A leucine in a surface loop stands out at this site on the ribosomal subunit interface protein from the Microgenomates group. An 88-residue helical minibinder is modelled against it and the surrounding polar and nonpolar residues.

Target sequence: MNLQITGDRIHLTPTIKTLIDEKIDQRISKFLTHLSPDIQVAAIRIQKEKLGLFKVNFDMTLPGKEHVYAETEHILLESALVDLSHQVEKQIKKYCHRS

Starting binder sequence: SIMAILERAGMSKTHAQLLIEQMIPDGPEGKEEMKNQYIATVALRRARKAAGGAPEEELNEEEKALLEAPEEDDEAELEELERLIRAA

A model of the two together, with the target as the first chain:
């Protein structure tokens, strides 16, 4: 999947890219194998927030004007990404059953 | 070491490494955010242990590290963290 990663007050290091690859890309790509690689494009934004929180969001447009959007906050970045992946997976599964 | 203090608080190695990489180079603001992260992590560890863990959800590596962390004198660890951050 083609992921466009943006950081707000976060430097996009190999550590962060590895977490995103493991928790989002590898997990979600399993449900998109029937789609052309050219349309497997999504945006991920990671933000540092006050009080030690990380905010993460995922934005993807699927064929048929279907839009997958999720966001979550957590003090543990890996947990934020796992929670995000579960929300995204749920929406993609609904899309696949309706399409 | 800073890494050791963060791990004793319940941070996974990856999480602790990320904080060192992201926050110490940002100067005083980043150092203050690392202290806030430490405080928030300790509070989460205490809340999760008091609630008996996460009974209905699969635990990821960060949550496992959080629950497996031994009880520490968190106030003394924070003072040592602040000292090490200031020296860095």
């Amino acid at each position: 999947m083609n992921l466009q990663i943006t950081g707000d007050r976060i430097h996009l290091t190999p550590t962060i890219k590895t977490l995103i690859d493991e928790k989002i890309d590898q997990r979600i790509s399993k449900f998109l194998t029937h789609l052309s690689p050219d349309i497997q494009v999504a945006a991920i934004r990671i933000q540092k927030e006050k009080l030690g929180l990380f905010k993460v969001n995922f934005d993807m447009t699927l064929p048929g004007k279907e839009h997958v959007y999720a966001e979550t906050e957590h003090i543990l970045l890996e947990s934020a990404l796992v929670d995000l992946s579960h929300q995204v997976e749920k929406q993609i599964k609904k899309y696949c059953h309706r399409s | 070491s800073i890494m050791a203090i963060l791990e004793r608080a319940g941070m996974s190695k990856t999480h602790a490494q990320l904080l060192i990489e992201q926050m110490i180079p940002d100067g005083p603001e980043g150092k203050e955010e690392m202290k806030n992260q430490y405080i928030a992590t300790v509070a989460l560890r205490r809340a999760r242990k008091a609630a008996g863990g996460a009974p209905e959800e699969e635990l990821n590596e960060e949550e496992k590290a959080l629950l497996e962390a031994p009880e520490e004198d968190d106030e003394a660890e924070l003072e040592e963290l602040e000292r090490l951050i200031r020296a860095a």

Every structure and every effect on binding here comes from computation, not experiment.

At the start, binder helix 2 lies along target His11, Thr13, Thr15, Ile16 and Leu19. Helix 3 reaches target Arg9, Lys48, Ile75 and Leu76, while the following loop and helix 4 meet target Glu78 and Ser79. Each step edits the parent sequence, the best design so far, and is compared with it.

Step 1. How should E21F/E33S/E61S rank against the parent sequence?

Result: Far below it in predicted binding. Binder Glu21 loses the carboxylate that hydrogen-bonds to target Thr13 and Thr15, and Glu33 the charge that pairs with target Arg9 and Lys48. Binder Glu61 only grazes the target. The variant cannot be placed reliably, and no single edit can be blamed.

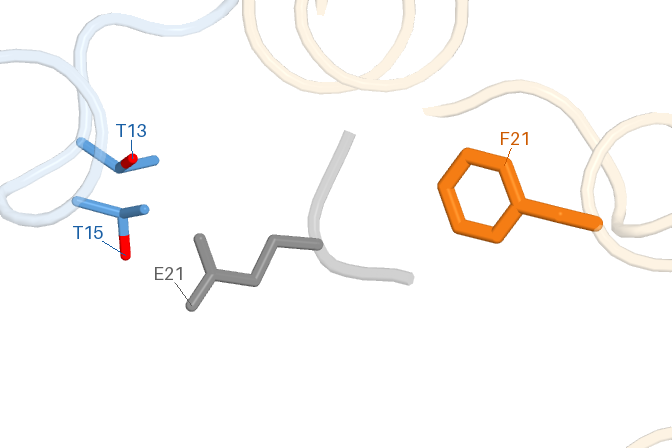
E21F is overlaid on the parent's pose by target Thr13 and Thr15, with the old side chain gray, the new orange and target residues blue. Dashes in these pictures mark polar contacts in a single prediction; the discussion ignores those that don't recur across predictions.

Step 2. Does N60Q gain or lose affinity?

Result: Neither; predicted affinity is about the same. In the binder loop, Asn60 touches target Glu78 and hydrogen-bonds to Ser79. The longer glutamine instead rests against target Ser79 and Val82, and binder Leu66 picks up target Leu76. Added packing may offset the lost bond.

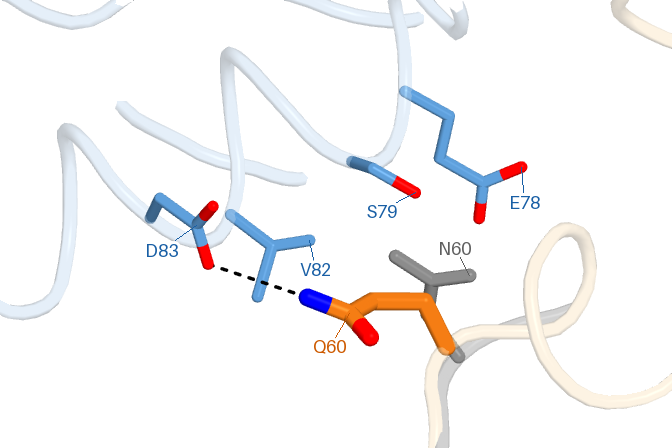
N60Q is shown with target Glu78, Ser79 and Val82.

Step 3. Would L44Q help or hurt the interaction?

Result: Hurt, by prediction. Leu44, in binder helix 3, sits against target Ile75 and Leu76. A polar amide probably suits that greasy patch less well, though the variant's placement is uncertain.

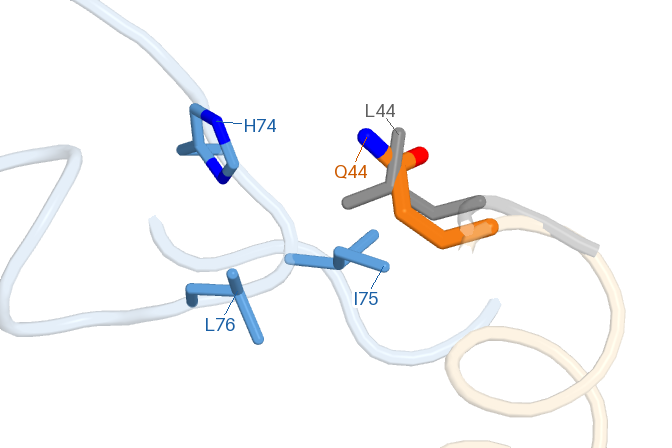
L44Q is shown with target His74, Ile75 and Leu76.

Step 4. Does E33M/L44Y/E62D bind better or worse than the parent sequence?

Result: Far better, as computed, and it becomes the parent sequence. Binder Met33 trades salt bridges for packing against target Lys48 and Phe54. Binder Tyr44 leaves target Ile75, keeps Leu76, and both touches and hydrogen-bonds to His74. The shorter binder Asp62 stays against target Leu76 and Glu78, bonding to the latter through backbone, while binder Glu63 takes over the bond to target Ser79. Elsewhere, binder Pro25 and Gln37 gain contacts, and His15 and Asp26 lose theirs. Extra nonpolar burial may explain the gain, but the three edits are not separated.

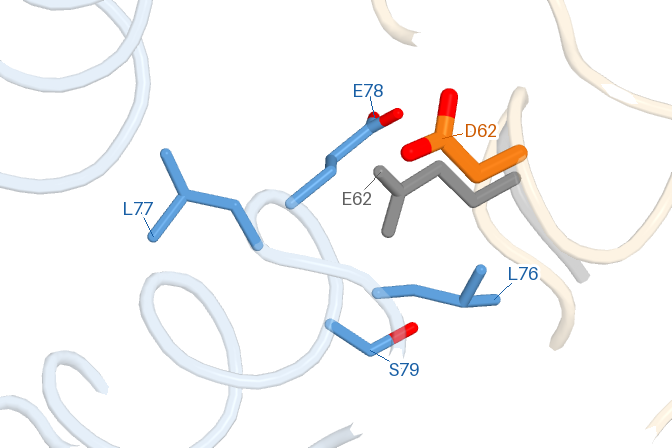
E62D is shown with target Leu76, Glu78 and Ser79.

Step 5. In which direction does K13P/Q22F/N60E push binding?

Result: Sharply downward in the model, with no dependable pose. Binder Lys13 has no steady target contact, but proline could disturb helix 2. Binder Phe22 cannot reproduce glutamine's hydrogen bond to the target His11 backbone, and Glu60 would put another negative charge near target Glu78. Any of these could contribute.

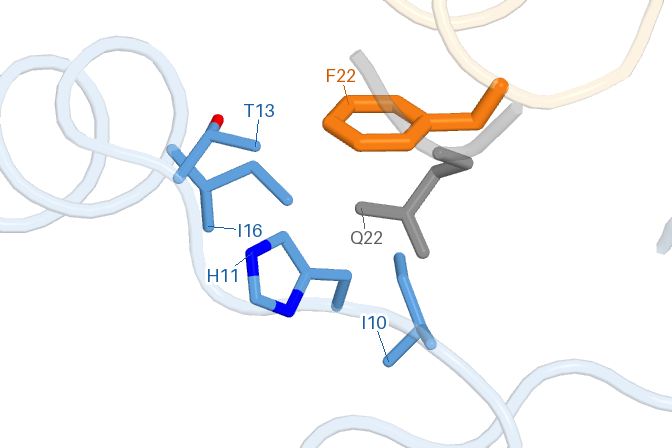
Q22F is shown with target Ile10, His11, Thr13 and Ile16.

Step 6. Where should M33V rank against the parent sequence?

Result: Below it in predicted binding. Binder Val33 still meets target Lys48 but no longer Phe54, and binder Leu66 loses target Leu76. Methionine's longer reach probably matters here.

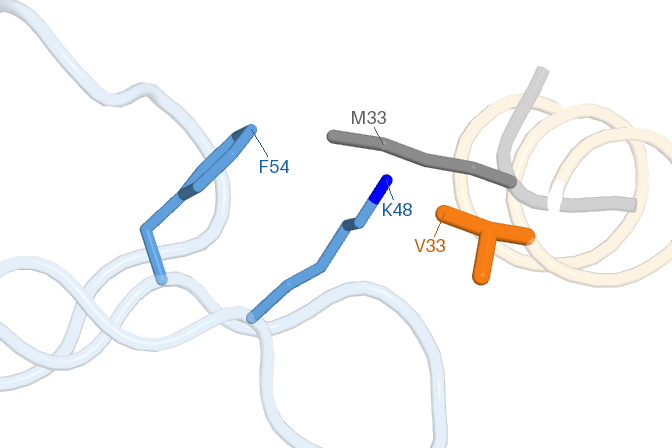
M33V is shown with target Lys48 and Phe54.

Step 7. Does E63F gain or lose affinity?

Result: It is predicted to lose a great deal. Glu63, in binder helix 4, hydrogen-bonds to target Ser79, which a phenyl ring cannot do. The lost bond or the added bulk may be responsible, but there is no trustworthy pose to check.

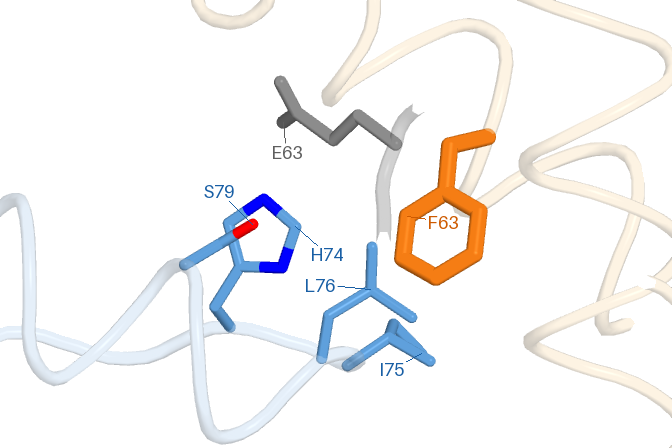
E63F is overlaid on the parent's pose by target His74, Ile75, Leu76 and Ser79.

Step 8. Would P25A help or hurt?

Result: Help, by prediction, and Ala25 joins the parent sequence. This binder loop position touches target His11 either way. Binder Asp26 regains a hydrogen bond to His11 and Glu21 adds one to the target Thr15 backbone, while Tyr44 loses its bond to target His74. Removing proline's rigid ring may let the loop settle more closely.

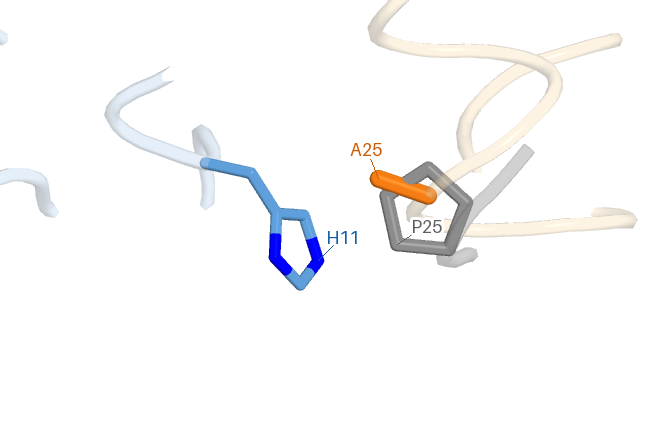
P25A is shown with target His11.

Step 9. Is L66F a better or worse binder than the parent sequence?

Result: Much worse, as computed. Both side chains reach from binder helix 4 to target Leu76, but with phenylalanine the backbone hydrogen bond between binder Asp62 and target Glu78 disappears. The larger ring may nudge the helix out of position.

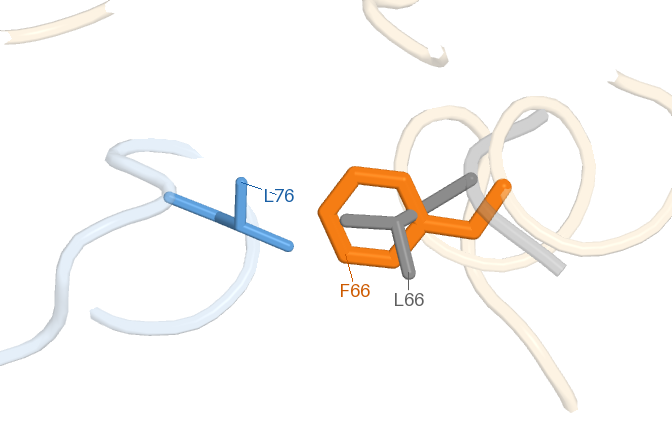
L66F is shown with target Leu76.

Step 10. Which way does Q22F alone push binding?

Result: Steeply downward in the model. Binder Phe22 touches target Ile10, Thr13, Ile16 and Phe54, but gives up glutamine's packing and backbone hydrogen bond with His11. Broader nonpolar contact apparently cannot replace that polar anchor. This edit could also account for step 5, without clearing its companions.

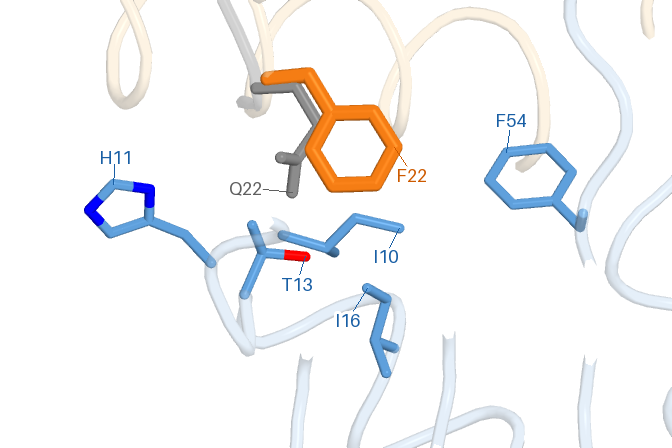
Q22F is shown with target Ile10, His11, Thr13, Ile16 and Phe54.

Step 11. How should E21T rank against the parent sequence?

Result: Far below it in predicted binding. Binder Thr21 still touches target Thr13, but the hydrogen bonds to Thr13 and Thr15 are gone, and packing shifts along binder helix 2. Threonine is polar, yet probably too short to stand in for glutamate.

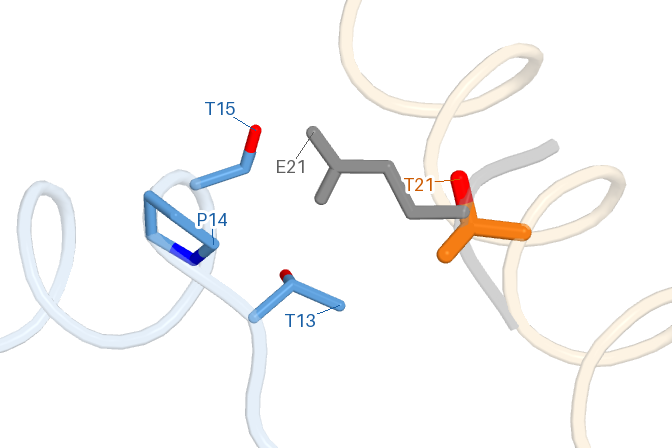
E21T is shown with target Thr13, Pro14 and Thr15.

Step 12. Does E21G/E61N/E63Y gain or lose affinity?

Result: Predicted affinity falls heavily, and the pose is unreliable. The edits remove the binder carboxylates that bond to target Thr13, Thr15 and Ser79, and glycine may loosen helix 2. Binder Glu61 only brushes target Glu78, but each edit's share is unknown.

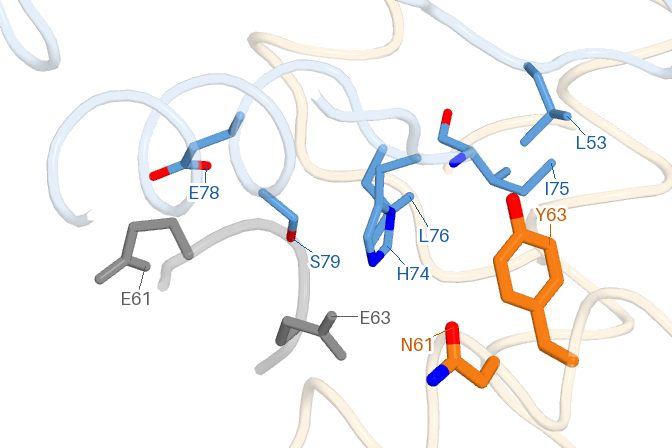
E61N/E63Y is overlaid on the parent's pose by target Leu76, Glu78 and Ser79.

Step 13. Would E21Y help or hurt?

Result: Hurt badly, by prediction. Binder Tyr21 lies against target His11 and Thr13 without bonding to either threonine. Small and large replacements both fare poorly, suggesting that the carboxylate's hydrogen bonds are what counts.

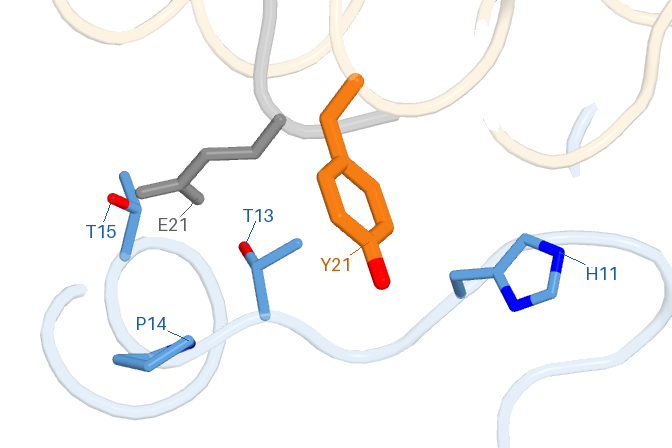
E21Y is shown with target His11, Thr13 and Thr15.

Step 14. Does D62N bind better or worse than the parent sequence?

Result: Worse, as computed. Binder Asp62 sits near the like-charged target Glu78, so a neutral amide might seem attractive. Yet Asn62 only skims target Leu76 and Glu78, and the backbone hydrogen bond goes. Lost fit seems to outweigh any relief from repulsion.

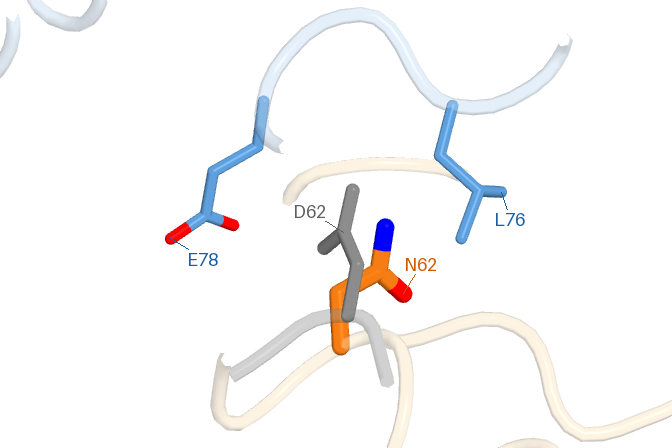
D62N is shown with target Leu76 and Glu78.

Step 15. In which direction does N60T push binding?

Result: Upward in the model, and Thr60 enters the parent sequence. It keeps the contact with target Glu78 and the hydrogen bond to Ser79, adding packing against Ser79 and Val82. Glutamine offered that packing without the bond, so having both may be the advantage. Binder Glu29 also gains a salt bridge to target Lys48, while binder Tyr44 and Glu61 gain hydrogen bonds to target His74 and Glu78, respectively.

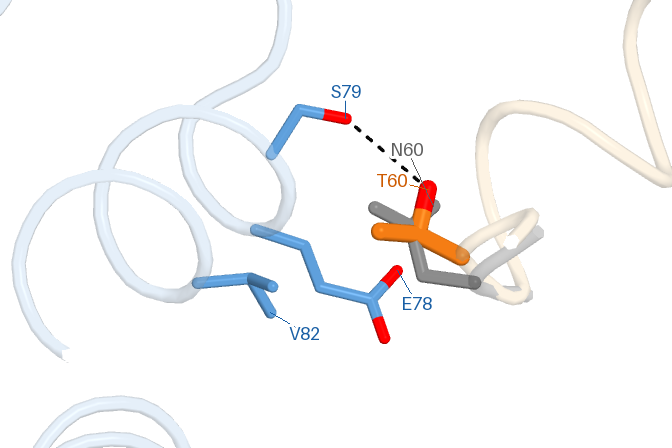
N60T is shown with target Glu78, Ser79 and Val82.

Step 16. Where should I5V rank against the parent sequence?

Result: About level in predicted binding, so Ile5 stays. Neither residue, in binder helix 1, holds a steady target contact. The bond from binder Tyr44 to target His74 drops out, suggesting, as in step 8, that it is dispensable.

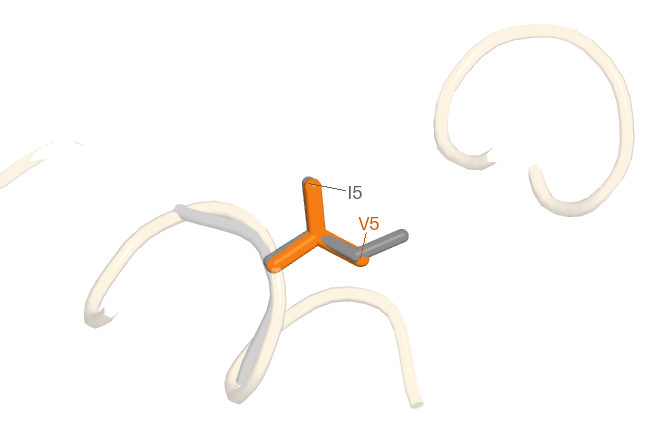
I5V is shown with no target residue near enough to draw.

Step 17. Does A25E gain or lose affinity?

Result: Neither; predicted affinity is essentially unchanged, and Ala25 stays. Binder Glu25 touches target His11 as alanine does, and its charge finds no new partner.

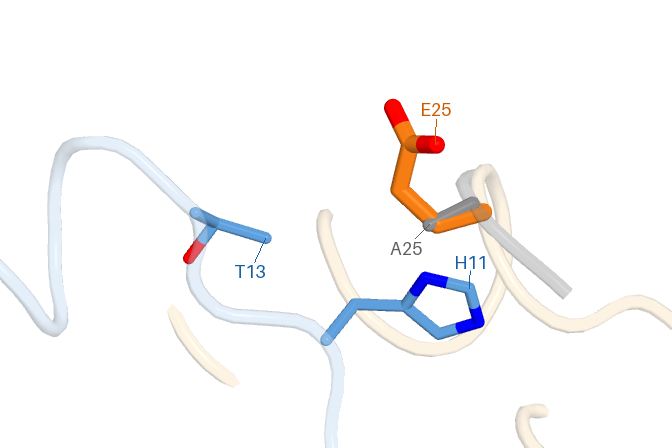
A25E is shown with target His11 and Thr13.

The best design overall carries P25A/E33M/L44Y/N60T/E62D. It is predicted to bind far better than the start, with a confidently modelled interface.

Final binder sequence: SIMAILERAGMSKTHAQLLIEQMIADGPEGKEMMKNQYIATVAYRRARKAAGGAPEEELTEDEKALLEAPEEDDEAELEELERLIRAA

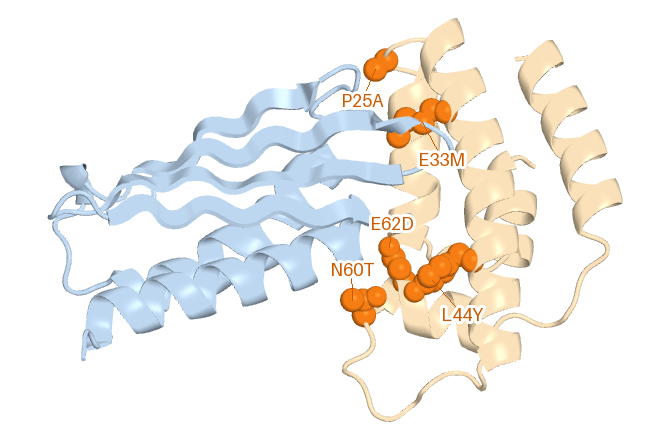
The final complex is shown with the target pale blue, the binder pale orange and side chains that differ from the start as orange spheres.

The predictions favor polar anchors on binder helix 2: Glu21 for target Thr13 and Thr15, and Gln22 for the target His11 backbone. In the adjoining binder loop, alanine or glutamate suits position 25 better than proline. On helix 3, they favor a long nonpolar residue at 33 that reaches target Phe54, and a largely nonpolar one at 44 against target Leu76. Binder Thr14, Leu18, Asp26, Glu29, Gln37 and Ala40 also line the interface but are untested.

Around target Leu76, Glu78 and Ser79, the predictions favor binder Thr60, which both bonds and packs, together with Asp62, Glu63 and Leu66. They disfavor aromatic rings at binder positions 21, 22, 63 and 66, shortening to threonine at 21 or valine at 33, and amides at 44 or 62.